Student: What is the target, and where is the binder meant to sit?

Tutor: It is a TerB family tellurite resistance protein from a Marinimicrobia bacterium, possibly just one domain. The site is mostly helical, with a few loop residues.

Student: Here is the target: MREAHDWVEKTLFILFSYAHITDWELADSERSLIQSKTRYIFKHINGDLKKYPSDIIEKKMVKAYQYWNEVKEDSVDEVLSELQAISSEIVSQNWFNSDFAEKLIEFLAEIAKADGVVLESEKFTLVDLANLWKVKPHL

And the starting binder, a nanobody: QVQLQESGGGLVQAGGSLRLSCAVSGITVSNTPMYWYRQAPGKQRELVAIIGPTGITYYADSAKGRFTISRDNTKNTVYLQMDNLKPEDTAVYYCNAVIFKREYWGQGTQVTVSS

The two are predicted to dock like this:
């Protein structure tokens, strides 16, 4: 049974799933990009960063990566299943609005571009996600 | 490990219909986009249709109105229903998935449309 995860960690699970993770390593550019997006996500969900320890963003990234890694250790299909579950559940959160959903789509597009290769399949995956979140993909 | 196996190809007269099947193992077909591509002799491989996890679909212009992509989650199988077939549809048809930037392809099934 997996440990319960908060919504910053679950939202980061989505971001990690779109990053190109090979041999359990993130590229430096992907790590930096995810860090900046984590600050935005955390602030949107929890409010002012000043109210939290200075290392809160790094702690959330570490915890979210551990979460993603634990699921991946079960199987690739389990990561896909968890991703679909999180992407569906997030819609019901009172802080999840269309502006945030569109921003998140933009983040995922940026992450997909950061690893250097953008496939038509990645583009369609984002269109499908935008449909689930009832927003325009702006791709 | 992810495996894709196409079937249902064959020889058909122009105006006829075929249904292609892609049996999938190693992943759940509703968890990732699934694709049909085709390649005619001497031509580049081209996209035909996509079905996404939510069920949203996309069709290349050459397929619109004649082809329908679908899936049966209980059989973990993706289908391509091809109606009003034309000689130009003659090709090897491939099932495809892309997971974490890895491409998975079936062996292909030949569709031949005679005039």

Tutor: Numbering runs sequentially along each chain, without an antibody scheme. All structures and binding effects here are computed, so they may be mistaken.

Student: How do lysine in place of Asn31, valine in place of Ile56 and isoleucine in place of Val98 change the binder's affinity?

Tutor: The prediction is little change. In CDR1, Lys31 trades a hydrogen bond to the target's Asp77 for a salt bridge. In CDR2, Val56 keeps the target's Phe124 but loses Asp128 and Asn131, while Ile98 in CDR3 only grazes the surface. Gains and losses may cancel. The start remains our working design.

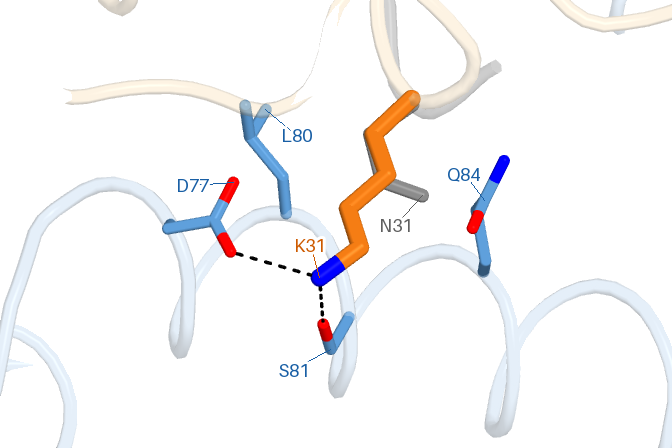
Lysine in place of Asn31 near the target's Asp77 and Ser81, with the old side chain gray, the new one orange and target residues blue. Each close-up shows one of several predicted models, with close polar atoms joined by dashes; only those that persist from model to model count as bonds in the text.

Student: Is a mutant with leucine in place of Pro33, valine in place of Ile51 and leucine in place of Phe100 bad news for binding?

Tutor: Yes, it is predicted to bind worse, and we leave it. Pro33 lay against the target's Phe124 and Thr125, and Phe100 against Ser17, Val76 and Val79, while Ile51 hardly touched. The mutant has no reliable pose, and no single edit can be blamed.

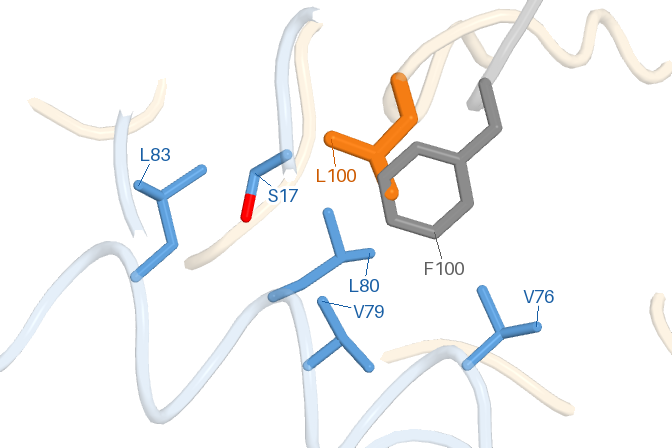
Leucine in place of Phe100, overlaid on the earlier pose, near the target's Ser17, Val76 and Val79.

Student: Would tryptophan in place of Thr32 strengthen the grip?

Tutor: No, the modelled grip weakens. Thr32, in CDR1, only brushes the target's Leu80. The much larger ring may not be accommodated in this design, but without a dependable pose that is a guess. Threonine stays.

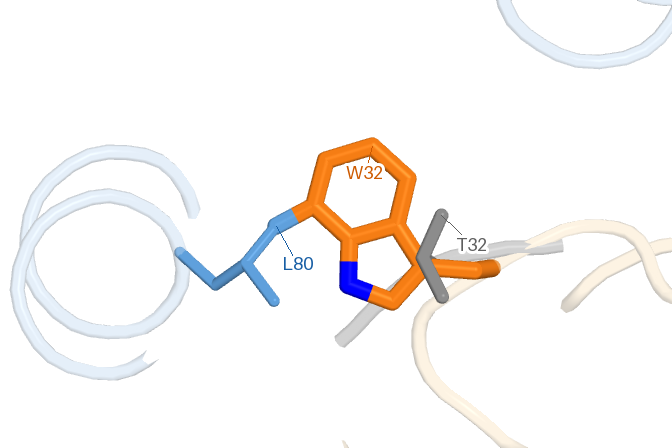
Tryptophan in place of Thr32 beside the target's Leu80.

Student: What does histidine in place of Asn31 do to affinity?

Tutor: It probably raises it greatly, and this becomes the working design. His31 still hydrogen-bonds to the target's Asp77 and rests on Leu80, but now packs against Ser81 instead of hydrogen-bonding to it. The binder's Ser30 gains a backbone hydrogen bond to the target's Gln84. A flat, polar ring may suit this partly greasy spot, though the contacts hardly explain so large a gain.

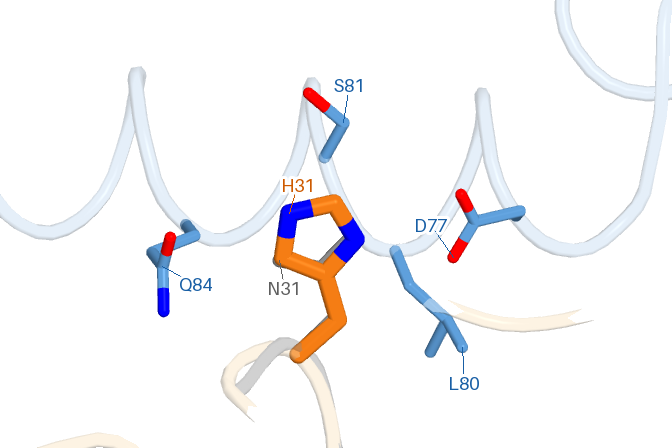
Histidine in place of Asn31 with the target's Asp77, Leu80, Ser81 and Gln84.

Student: With His31 present, is tryptophan in place of Thr32 bad news?

Tutor: Yes, predicted binding is far worse. Threonine's light touch on the target's Leu80 again gives way to a complex that cannot be placed with confidence. His31 alone apparently does not make room for the ring, so we keep threonine.

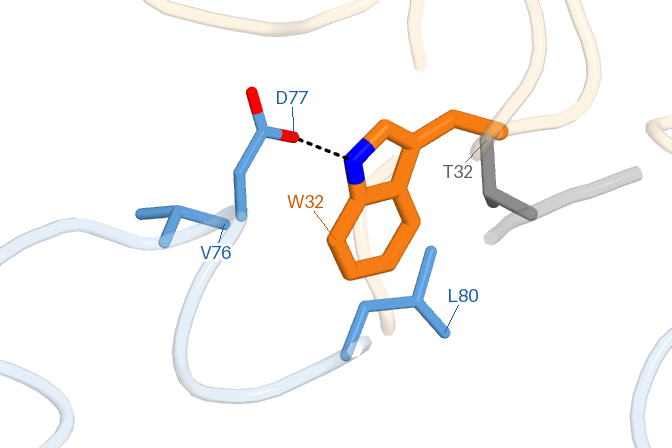
Tryptophan in place of Thr32 near the target's Val76, Asp77 and Leu80.

Student: Would alanine in place of Ser30, arginine in place of Ile56 and leucine in place of Val98 tighten the hold?

Tutor: No, it is expected to loosen, and the edits are dropped. Arg56 forms a salt bridge with the target's Asp128, but the binder's Pro53 loses its packing there and Thr54 its backbone hydrogen bond. Ala30 loses the bond to the target's Gln84, while Leu98 meets Ser121 as valine did. The new charge pair may not repay those losses.

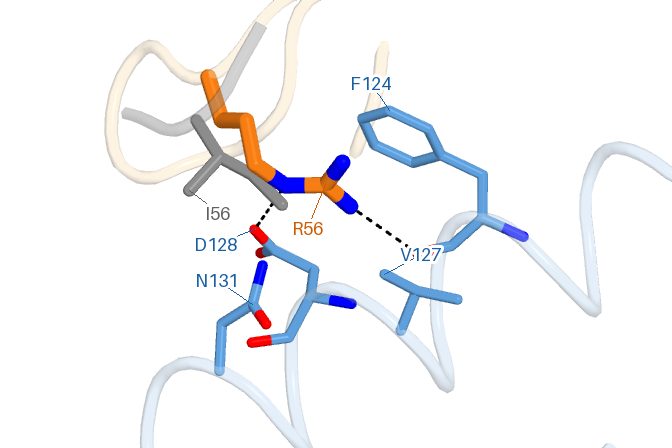
Arginine in place of Ile56 with the target's Phe124, Val127 and Asp128.

Student: How do leucine in place of Tyr35, valine in place of Pro53 and leucine in place of Ile56 affect affinity?

Tutor: They probably raise it, and all three enter the working design. Leu35 keeps tyrosine's contact with the target's Ser121. Where proline lay against the target's Asp128, Val53 hydrogen-bonds to it through the backbone and packs on Gln84. Leu56 keeps the target's Phe124 and Asn131 but releases Val127 and Asp128. Proline lacks a backbone NH, so replacing it could help, but the credit belongs to the set.

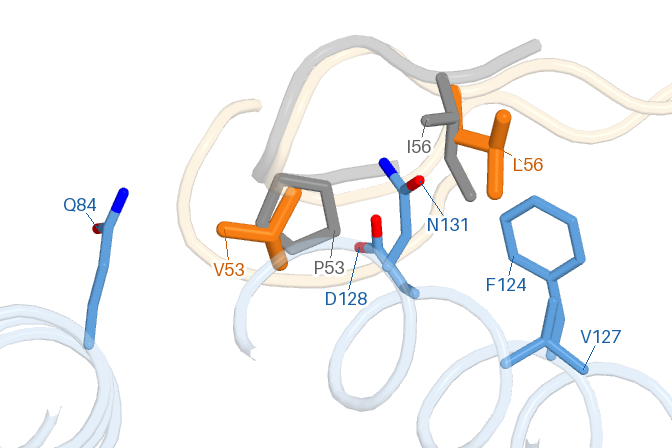
Leucine in place of Ile56 and valine in place of Pro53 near the target's Gln84, Phe124, Asp128 and Asn131.

Student: Does phenylalanine in place of Gly52 spell trouble for binding?

Tutor: Yes, the predicted loss is large, so glycine stays. This CDR2 glycine barely meets the target's Phe124 and Asp128. The ring presses on both and on Val127, but the pose shifts, and the binder's Leu35, Leu47 and Thr54 lose packing contacts. Glycine's smallness probably lets the loop lie close.

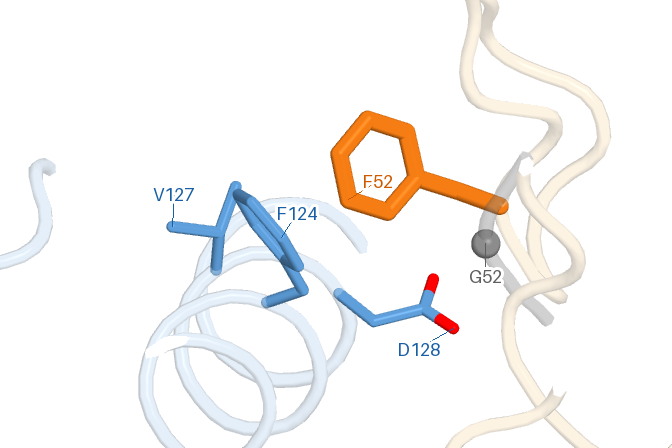
Phenylalanine in place of Gly52 with the target's Phe124, Val127 and Asp128.

Student: Would tyrosine in place of Pro33 improve the grip?

Tutor: No, the computed grip is weaker, and proline stays. Tyr33 extends proline's contact with the target's Thr125 to Ser121 and Phe124, but the binder's Val98 loses the target's Leu119 and Ser121, and Leu47 loses Glu120. The bulkier ring may displace its neighbours.

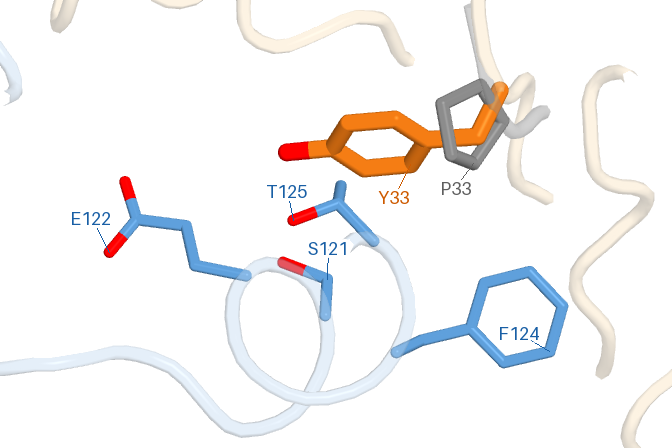
Tyrosine in place of Pro33 near the target's Ser121, Phe124 and Thr125.

Student: How does affinity respond to leucine in place of Ile27, leucine in place of Ile50 and glutamate in place of Gly52?

Tutor: It probably falls sharply, and none is kept. Ile27 lay against the target's Asp77 and Ile50 against Phe124, but the mutant has no trustworthy pose. I suspect Glu52, which would put bulk and negative charge near the target's Asp128, though it is not tested alone.

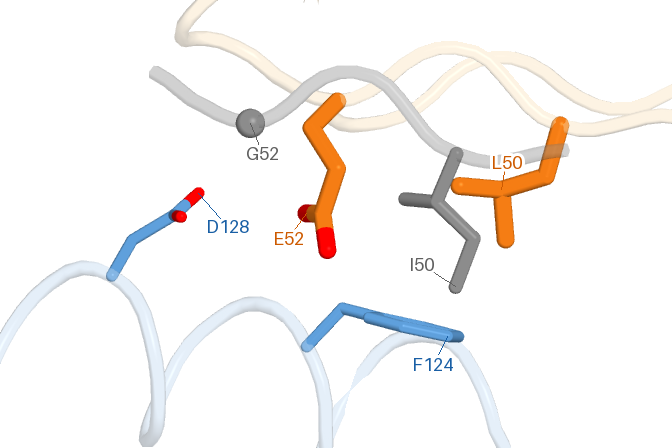
Glutamate in place of Gly52 and leucine in place of Ile50 near the target's Phe124 and Asp128.

Student: Is arginine in place of Thr54 bad for binding?

Tutor: Neither good nor bad, by the prediction. In CDR2, Arg54 exchanges threonine's hydrogen bonds to the target's Asp128 for a salt bridge and still leans on Leu132. The binder's Val53 also loses its bond to that aspartate. It looks like an even trade, and threonine remains.

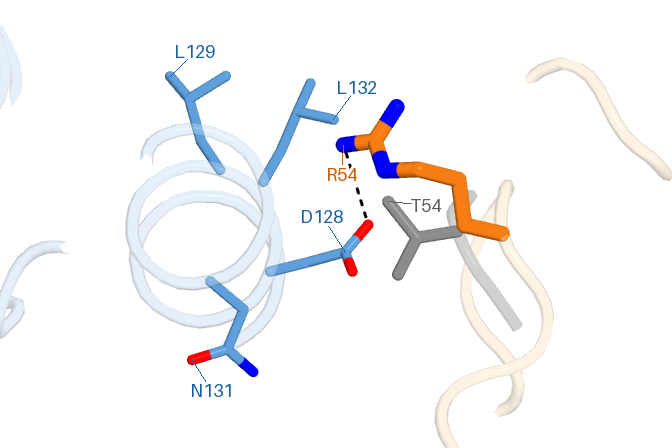
Arginine in place of Thr54 with the target's Asp128 and Leu132.

Student: Would lysine in place of Thr57 strengthen binding?

Tutor: No, modelled binding stays roughly where it was. Either side chain merely skims the target's Phe124, so the added charge seems to find no partner. The working design is unchanged.

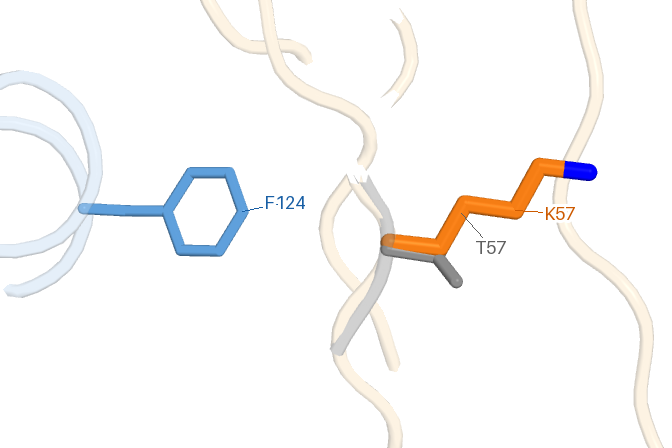
Lysine in place of Thr57 beside the target's Phe124.

Student: How does tryptophan in place of Phe100 change affinity?

Tutor: It probably leaves it much the same, and phenylalanine stays. This CDR3 ring packs against the target's Ser17, Val76, Val79 and Leu80. Tryptophan keeps both valines, reaches Trp68 and Lys72, and hydrogen-bonds to the Ser17 backbone, but gives up Leu80. Either aromatic seems to suit this largely hydrophobic patch.

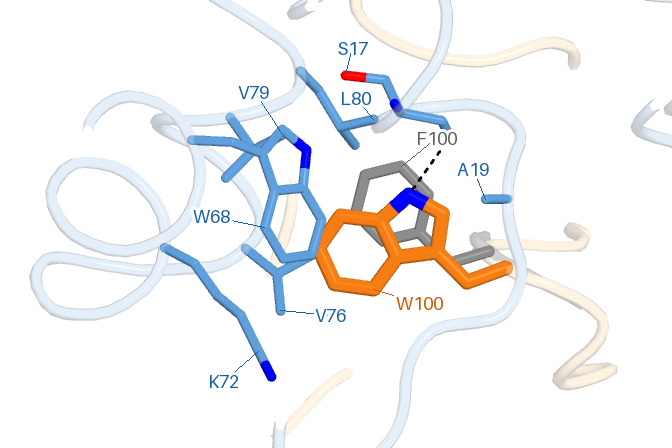
Tryptophan in place of Phe100 near the target's Ser17, Trp68, Lys72, Val76 and Val79.

Student: Is serine in place of Leu35 bad news?

Tutor: No, its predicted effect is about neutral. The short serine loses leucine's contact with the target's Ser121 and finds no steady replacement, suggesting that this contact contributes little. We keep leucine.

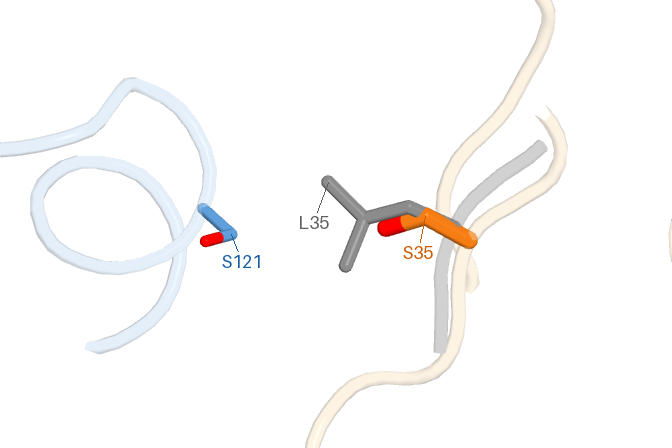
Serine in place of Leu35 beside the target's Ser121.

Student: Would tryptophan in place of Thr32 strengthen the grip of the present working design?

Tutor: Yes, predicted binding strengthens, and Trp32 is carried forward. Where threonine scarcely reached the target's Leu80, the ring packs against Leu80, Leu83 and Thr125, plausibly covering hydrophobic surface. The binder's Pro33 also regains the target's Phe124. Only Leu35, Val53 and Leu56 distinguish this from the previous tryptophan mutant, so together they seem to permit the fit, though the contacts don't show how.

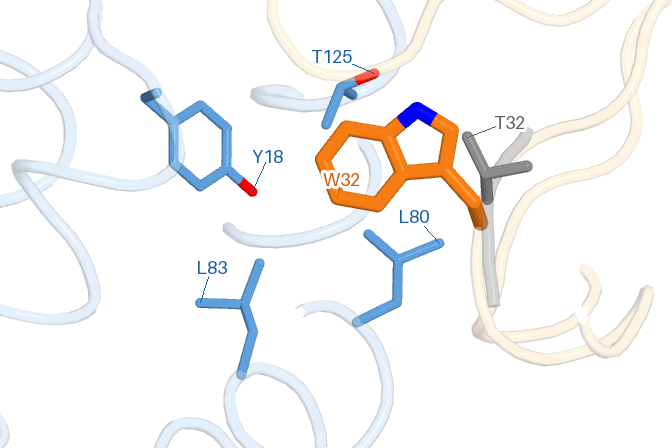
Tryptophan in place of Thr32 with the target's Leu80, Leu83 and Thr125.

Student: What happens to affinity with tryptophan in place of Ile51, leucine in place of Thr54 and leucine in place of Ile99?

Tutor: It probably drops steeply, so we discard them. Trp51 makes no lasting contact, and Leu99 trades the target's Val76 for Thr125. Leu54 packs more widely but cannot make threonine's side-chain hydrogen bonds to the target's Asp128 and Asn131. The binder's Ile27 and His31 also lose their hold on the target's Asp77. Lost polar contacts may matter, but the edits cannot be separated.

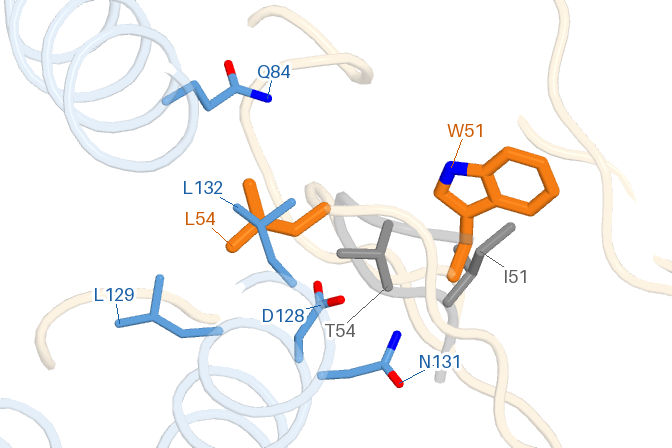
Leucine in place of Thr54 and tryptophan in place of Ile51, with the target's Gln84, Asp128, Asn131 and Leu132.

Student: Does restoring asparagine in place of His31 hurt binding?

Tutor: No, the prediction barely moves, and histidine stays. Asn31 keeps the target's Leu80 but loses the Asp77 hydrogen bond and Ser81 packing. Histidine's earlier advantage seems to depend on context, perhaps mattering less once the other edits are present.

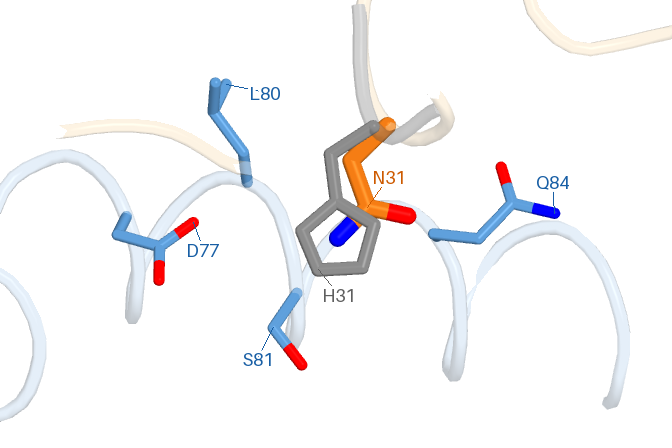
Asparagine in place of His31 near the target's Asp77, Leu80 and Ser81.

Student: Which design comes out best overall?

Tutor: The one carrying His31, Trp32, Leu35, Val53 and Leu56. It is predicted to bind far better than the start, with a confidently modelled interface. Its sequence is: QVQLQESGGGLVQAGGSLRLSCAVSGITVSHWPMLWYRQAPGKQRELVAIIGVTGLTYYADSAKGRFTISRDNTKNTVYLQMDNLKPEDTAVYYCNAVIFKREYWGQGTQVTVSS

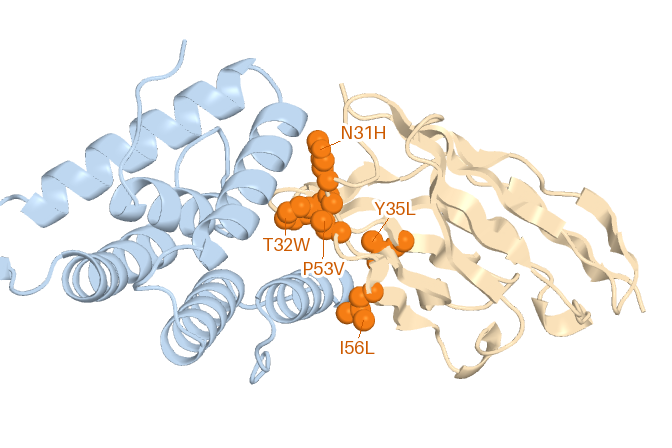
The whole final complex, with the target pale blue, the binder pale orange and side chains that differ from the start as orange spheres.

Student: So what does this target want from a binder?

Tutor: The predictions favor hydrophobic packing flanked by hydrogen bonds. Around the target's Leu80, the binder uses Ile27, Ile99, an aromatic at 100 and Trp32, which helps only after the edits at 35, 53 and 56. Its Pro33, Ile50, Leu56 and Tyr58 cover the target's Phe124. Its Thr28 and His31 hydrogen-bond to the target's Asp77, and Thr54 and the Val53 backbone to Asp128. The binder's Lys101 pairs with the target's Glu122, though no mutant tests that.

Binder positions 35 and 57 look tolerant. The predictions favor keeping Gly52 and Pro33, avoiding bulk at either, and retaining a polar side chain at 54. Added salt bridges bring no clear gain in these mutants, and extra contacts can come at the expense of those the neighbours already make.